An aspartate sits on a helix of RelE, an addiction module toxin from Bacteroidota, offering its carboxylate to any hydrogen-bond donor within reach. Let's follow a nanobody built against the surface around it.

Here was the target: MRTFATKELEEVKGGIQKFEKLIVQEVCLLDDFEAQISSNPQYLSEYKTILSHMDFIAHGKTLPSTKFRKIKGAKTKVNEYEFKSKQLRVYACSISGGKLVVMGGYKKTQKNDINKFHSLVREYEDYIKLLENKK

And here was the starting binder: QVQLQESGGGLVQAGGSLRLSCAASGSISYFNAMDWDRQAPGKQRELVATIYSSGITKYADSVKGRFTISRDNAKNTVYLQMNSLKPEDTAVYYCNAKKFSVFSGSEDYWGQGTQVTVSS

Modelled complex:
């Protein structure tokens, strides 16, 4: 079983919901995604907009479904969400007191990205369940 | 800070292979990207290959199918396997480690470079 940890999403603070990002065996997939898009000014602009939308949600505000929507997750026990821009997608799930940002992706690879996201959420749920059984 | 040291360069005939290594003085898991760049005399530096912390790789069109970037986190080393070498691959090859965050900006660390010369 892979190990998981979380760390604070420092760009989104001070709200009524906490935002964290997932670490999978010492790799933060969102940090990796930031590095992937870092040389593309359009992607960086879109990603900063997505961060501002996370801040809106963290402060109890609502967004239209074109920017933030709930994803139907057939086998996960948590709510799953998609933050959207023209070309980018960022995927998060619910956690106690907030949201856990799992990974970034692209509109053009959305089907594959969503499948990977669902798999990671399930794996994380199993890991957390195992830790809770150890008290 | 982290220091990077390249090795494995040299003289090789066209069609040959070389493997470059980039050894880091600290943990490479800190960085979210590791690159190989090259610069030939009188030309602009160009990105050759990138490996991200997730294992995703990207290549310049000029080297796709011939070069492979990889890494070994336990050895804090990044590799560039260069096959089917051509005279136009002649350049100084530089290792680059990046820690990028949208709001924190970037930290870049560069090695000193290793010469690769491909004779016809």
């Amino acid at each position: 079983m892979r190990t998981f940890a979380t760390k604070e999403l420092e760009e989104v603070k001070g709200g009524i919901q906490k935002f964290e990002k997932l670490i999978v065996q010492e790799v933060c997939l969102l940090d990796d995604f930031e590095a992937q898009i870092s040389s593309n000014p359009q992607y960086l602009s879109e990603y900063k907009t997505i961060l501002s939308h996370m801040d809106f949600i963290a402060h109890g505000k609502t967004l239209p479904s074109t920017k933030f929507r709930k994803i139907k997750g057939a086998k996960t026990k948590v709510n799953e969400y998609e933050f959207k821009s023209k070309q980018l997608r960022v995927y998060a799930c619910s956690i106690s007191g907030g949201k856990l940002v799992v990974m970034g992706g692209y509109k053009k690879t959305q089907k594959n990205d969503i499948n990977k996201f669902h798999s990671l959420v399930r794996e994380y749920e199993d890991y957390i369940k195992l830790l809770e059984n150890k008290k | 800070q982290v220091q990077l040291q390249e090795s494995g360069g040299g003289l090789v005939q066209a069609g040959g292979s070389l493997r470059l290594s980039c050894a880091a003085s600290g943990s490479i898991s800190y960085f979210n990207a590791m690159d190989w760049d090259r610069q030939a005399p009188g030309k602009q530096r160009e990105l050759v290959a990138t490996i991200y912390s997730s294992g995703i790789t990207k290549y310049a069109d000029s080297v796709k199918g011939r070069f492979t970037i990889s890494r070994d986190n336990a050895k804090n080393t990044v590799y560039l396997q260069m096959n089917s070498l051509k005279p136009e691959d002649t350049a100084v090859y530089y290792c680059n480690a990046k820690k990028f965050s949208v709001f924190s900006g970037s930290e870049d660390y560069w090695g000193q470079g290793t010469q690769v010369t491909v004779s016809s």

All structures and binding effects here were computed, not measured, and could be mistaken. Numbering runs sequentially along each chain, without an antibody scheme.

At the start, the binder's CDR2 hydrogen-bonded to that aspartate, target Asp32, through Ser53 and Ser54. In CDR1, binder Asn32 bonded to the backbone of target Asp31, while CDR3 laid Phe100, Val102 and Phe103 against the neighbouring surface. Each step modified the best design so far, which we'll call the template.

## Step 1: Positions 56 and 102

The I56V, V102A variant showed essentially unchanged predicted binding, so the template stayed. Binder Ala102 still rested on target Tyr47 and Lys48, but lost valine's packing and backbone hydrogen bond with Glu34. Binder Val56 only grazed target Gln36. Perhaps compensating, binder Lys99 gained a salt bridge to target Asp31, and binder Ser101 a hydrogen bond to target Glu11.

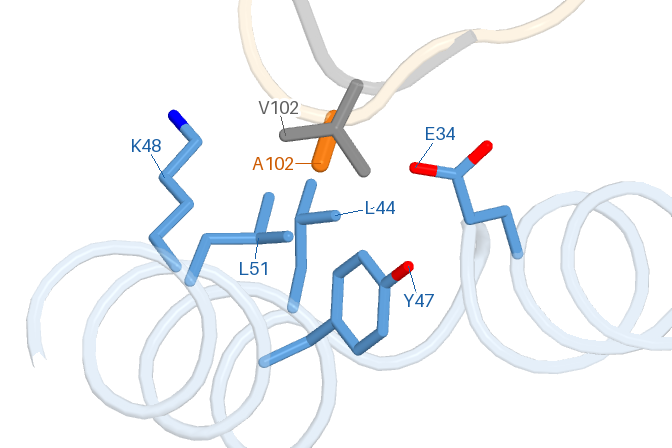
V102A, with the old side chain gray, the new one orange, and target Glu34, Tyr47 and Lys48 among the blue residues. Only one of the repeated predictions is pictured each time, with dashes for its possible hydrogen bonds; the text counts only contacts that most of the models share.

## Step 2: Positions 56 and 104

The I56T, S104L variant was predicted to lose affinity and was dropped. Binder Thr56 merely brushed target Gln36, and Leu104, like the serine before it, found no lasting partner. Binder Val102 gained packing on target Leu51 but lost its bond to Glu34. That loss was tolerated in step 1, so the contacts left this decline unexplained.

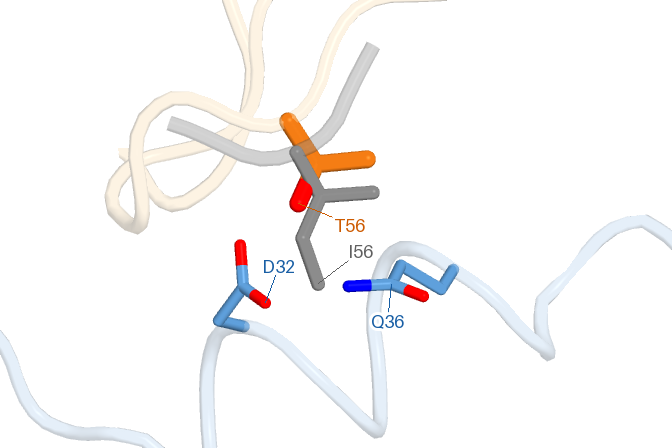
I56T beside target Asp32 and Gln36.

## Step 3: Positions 52 and 103

Against the target, Y52V with F103L made for a far worse predicted binder, which was discarded. Binder Tyr52 had covered target Ala35 and Gln36, and binder Phe103 had met target Glu11 and Leu51. The variant could not be placed reliably. Valine may have been too short to replace the tyrosine ring, though neither substitution was tested alone.

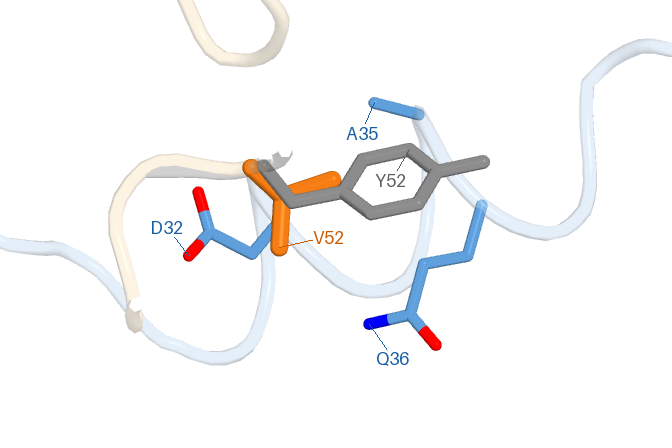
Y52V beside target Asp32, Ala35 and Gln36.

## Step 4: Positions 100 and 103

Basically, F100I with F103L left predicted binding about where it was, and the template stood. Binder Ile100 traded phenylalanine's contacts with target Glu34, Ser38 and Leu44 for Ala35. Binder Leu103 kept target Glu11 and Leu51 and added Lys48. The binder's Lys99 salt bridge appeared as its Val102 backbone bond disappeared. Apparently neither phenylalanine ring was essential, which pointed to Y52V in step 3.

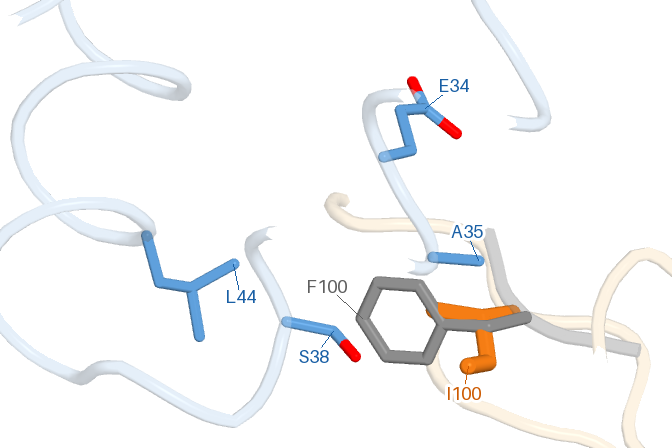
F100I among target Glu34, Ala35, Ser38 and Leu44.

## Step 5: Positions 52 and 101

The model said Y52D with S101A greatly weakened the interface, so neither was kept. No trustworthy arrangement emerged. Binder Ser101 had only skimmed target Glu11 and Glu34, so the likelier problem was replacing the ring over target Ala35 and Gln36 with a short, negative side chain near an acidic surface.

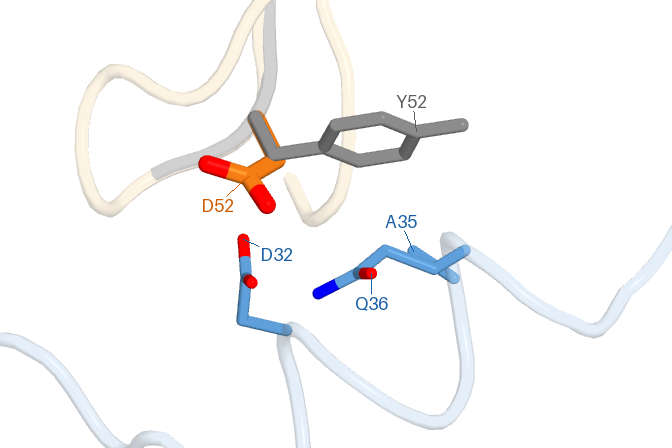
Y52D laid onto the template's pose, near target Asp32, Ala35 and Gln36.

## Step 6: Positions 56 and 103

The I56T, F103L variant showed much the same computed binding, leaving the template in place. Binder Thr56 made no lasting contact, and Leu103 lay against target Glu10 and Glu11, giving up Leu51. Binder Val102 left target Glu34 and picked up Leu51, suggesting that these neighbouring hydrophobic side chains could share the work.

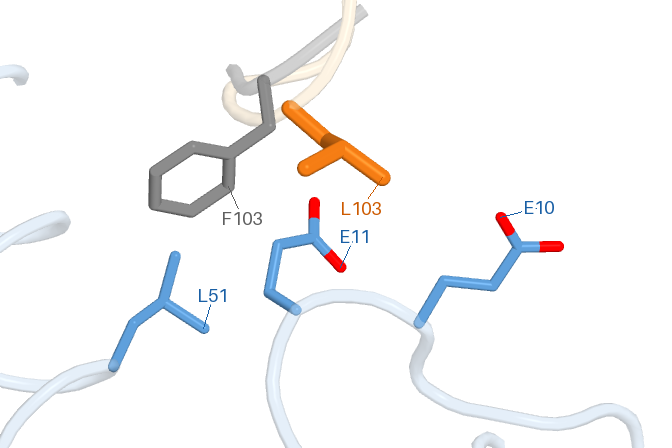
F103L with target Glu10, Glu11 and Leu51.

## Step 7: Positions 33 and 53

The A33S, S53R variant was predicted to roughly keep the template's affinity and was not adopted. Binder Arg53 retained the backbone bond to target Asp32, exchanging serine's side-chain bond for one to the backbone of target Glu26. Binder position 33 remained disengaged, while binder Asn32 lost its bond to target Asp31. Gains and losses may have cancelled.

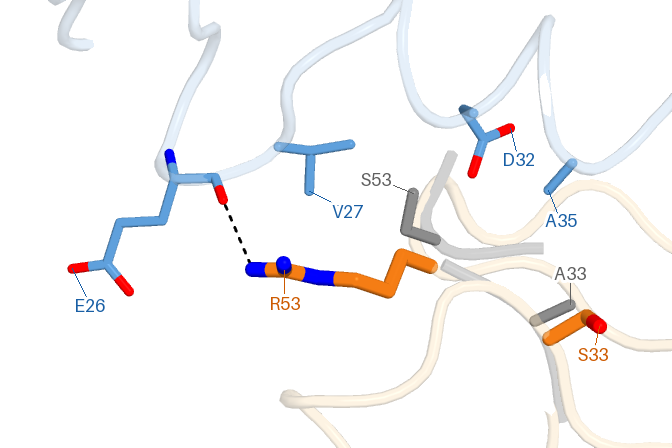
S53R and A33S with target Glu26, Val27, Asp32 and Ala35.

## Step 8: Positions 54 and 102

S54N with V102A made for a much poorer modelled binder, with no dependable placement, and was set aside. V102A had been tolerated in step 1, so suspicion fell on S54N. Binder Ser54 had nestled against target Asp32, bonding through backbone and hydroxyl, a geometry that the larger asparagine plausibly disrupted.

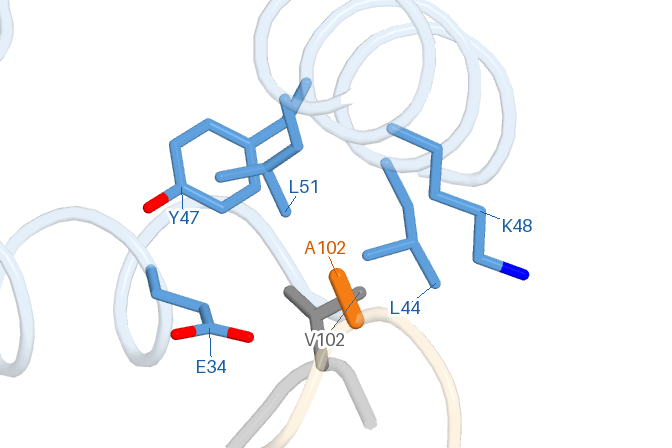
V102A facing target Glu34, Leu44, Tyr47, Lys48 and Leu51.

## Step 9: Positions 102 and 103

V102Q with F103H pushed predicted binding sharply downward, and the template held. The original side chains had packed against target Glu11, Glu34, Tyr47, Lys48 and Leu51; their replacements yielded no credible complex. Remember that even charged residues have greasy carbon stems, so this patch may have suited nonpolar partners better.

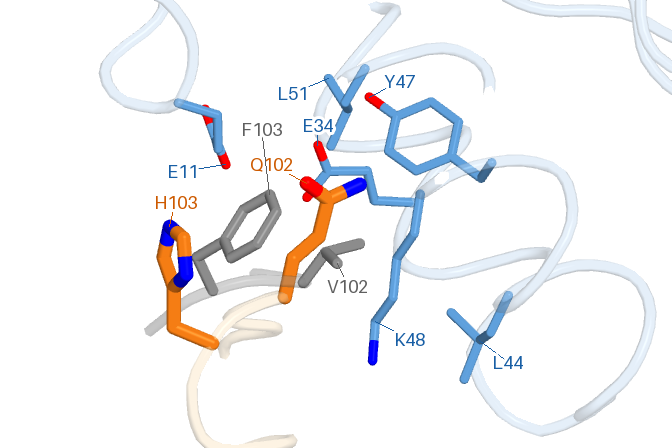
V102Q and F103H laid onto the template's pose, near target Glu11, Glu34, Tyr47 and Leu51.

## Step 10: Positions 53 and 103

The model said S53A with F103L strengthened the interface, and this became the template. Binder Ala53 lost the hydroxyl but kept its backbone bond to target Asp32. Binder Leu103 settled on target Glu10 and Glu11, leaving target Leu51 to binder Val102. Unlike in step 6, that valine kept its backbone bond to target Glu34, despite losing packing there. That may have helped, but neither substitution earned sole credit.

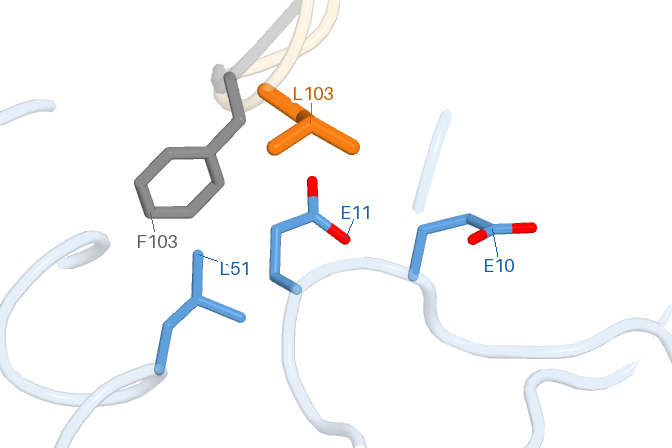
F103L beside target Glu10, Glu11 and Leu51.

## Step 11: Positions 32 and 105

The N32S, G105P variant showed greatly reduced predicted binding, had no convincing placement, and was dropped. Binder Asn32 had bonded to target Asp31 and touched Ala35, which serine might not reach. Binder Gly105 had no stable contact, but proline could have distorted CDR3. Either might have been responsible.

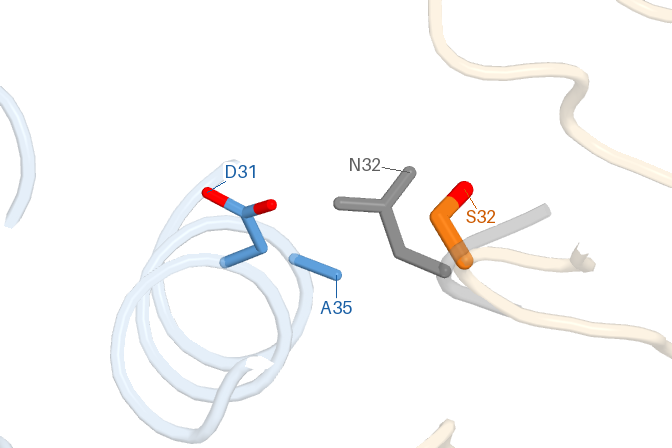
N32S laid onto the template's pose, beside target Asp31 and Ala35.

## Step 12: Positions 100 and 104

The F100I, S104L variant was predicted to gain affinity and became the template. Binder Ile100 again shifted onto target Ala35, and binder Lys99 formed its salt bridge with target Asp31. Binder Leu104 packed against target Glu10 and Glu11, where serine had been idle. Notice that this leucine found no partner in step 2, so its value probably depended on its neighbours.

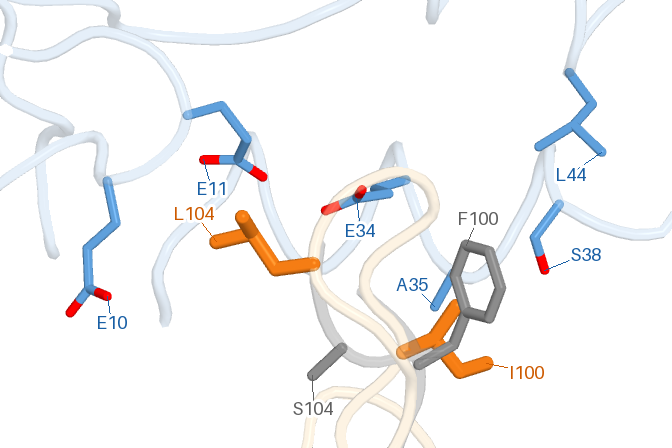
F100I and S104L with target Glu10, Glu11, Glu34 and Ala35.

## Step 13: Positions 53 and 56

Against the target, A53S with I56T made for a better predicted binder, and both were carried forward. The binder's restored Ser53 kept the backbone bond to target Asp32, and binder Ser54 regained packing there that step 12 had lost. Binder Thr56 now sat against target Gln36, which isoleucine had only grazed. Threonine had not managed this earlier, again suggesting that context mattered.

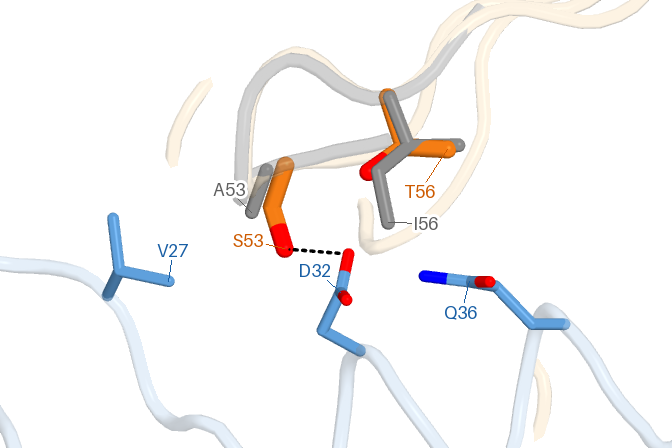
A53S and I56T with target Val27, Asp32 and Gln36.

## Step 14: Positions 53 and 101

Basically, S53D with S101T drove predicted binding far downward, and neither survived. No reliable complex emerged. Binder Ser101 had hardly met the target, whereas Ser53 had bonded to target Asp32. Since serine, alanine and arginine had all been accommodated at 53, repulsion between carboxylates was the natural inference.

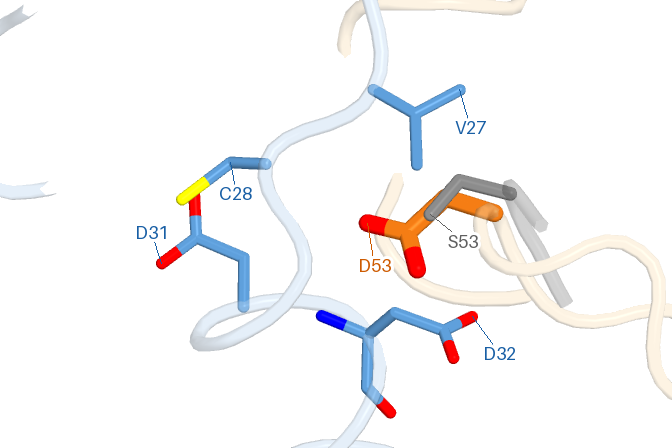
S53D laid onto the template's pose, near target Val27, Asp31 and Asp32.

## Step 15: Positions 32 and 33

The model said N32W with A33I severely weakened the interface, so the template remained. The binder adopted a different pose. Its Trp32 lost asparagine's hold on target Asp31 and Ala35, while its Ile33 met target Lys48, whereas alanine had brushed Ala35. The added bulk probably did not fit against the helix.

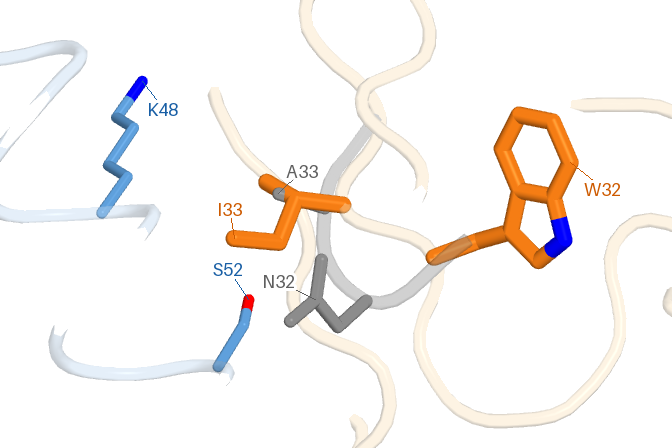
N32W and A33I near target Lys48 and Ser52, with the old binder laid onto the new pose.

## Step 16: Positions 52 and 100

The Y52K, I100M variant showed far weaker computed binding and was discarded. Binder Tyr52 and Ile100 had both leaned on target Ala35, with the tyrosine also covering Gln36. Their flexible replacements gave no dependable arrangement. This fitted a need for the ring at 52, although methionine could have contributed.

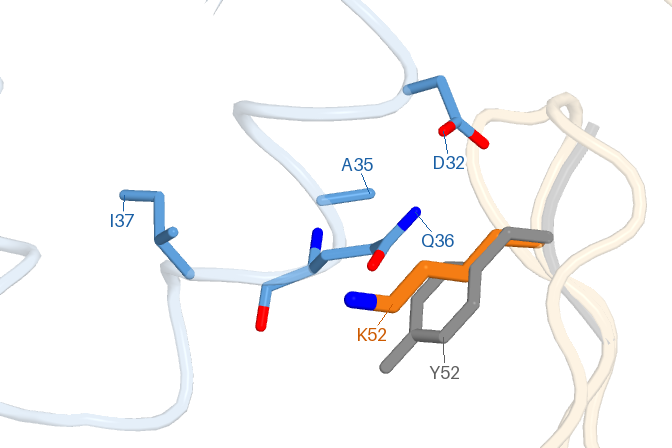
Y52K laid onto the template's pose, near target Asp32, Ala35 and Gln36.

## Step 17: Positions 29 and 101

The S29T, S101R variant was expected to gain affinity and became the template. Binder Thr29 packed against target Glu26, where serine had made no lasting contact. Binder Arg101 only skirted target Glu34, much as serine had. Its positive charge might have suited the acidic surroundings, but no salt bridge from it appeared.

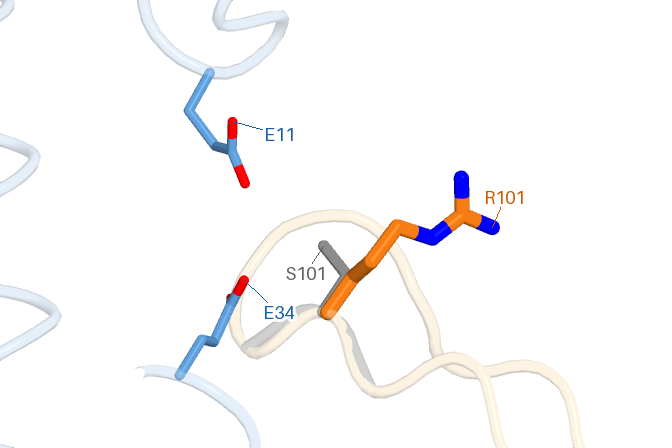
S101R near target Glu11 and Glu34.

## What the target wanted

That last template was the overall best, predicted to bind far better than the start, with a confidently modelled interface. It carried S29T, I56T, F100I, S101R, F103L and S104L.

Here was its sequence: QVQLQESGGGLVQAGGSLRLSCAASGSITYFNAMDWDRQAPGKQRELVATIYSSGTTKYADSVKGRFTISRDNAKNTVYLQMNSLKPEDTAVYYCNAKKIRVLLGSEDYWGQGTQVTVSS

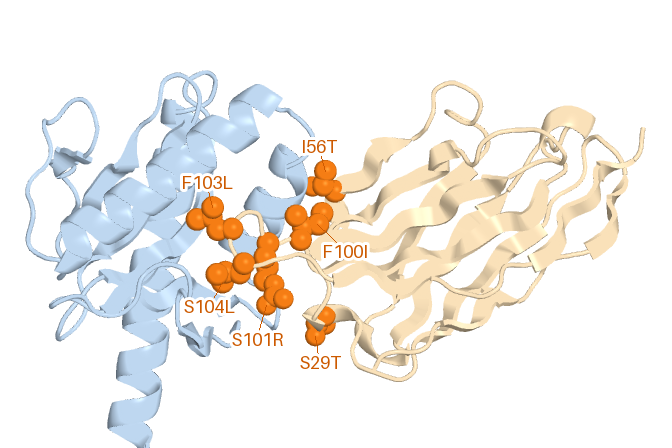
The final complex, with the target pale blue, the binder pale orange, and side chains differing from the start as orange spheres.

So what should you take away? Around target Asp32, the predictions favored backbone and hydroxyl donors, with serine at binder 54 and more latitude at 53. Along that helix, they favored the binder's Tyr52 ring over target Ala35 and Gln36, supported by compact side chains at binder Asn32, Thr56 and Ile100. Binder Lys99 paired with target Asp31, although it also lay near the like-charged target Lys7.

In CDR3, they favored aliphatic packing: binder Val102 against target Glu34, Leu44, Tyr47 and Lys48, and binder leucines at 103 and 104 across target Glu10, Glu11, Lys48 and Leu51.

They disfavored designs that removed the binder's Tyr52, put aspartate at 52 or 53, enlarged Ser54, replaced Asn32, added bulk at 33 or proline at 105, or made 102 and 103 polar. Because substitutions always came in pairs, each of those warnings remained an inference.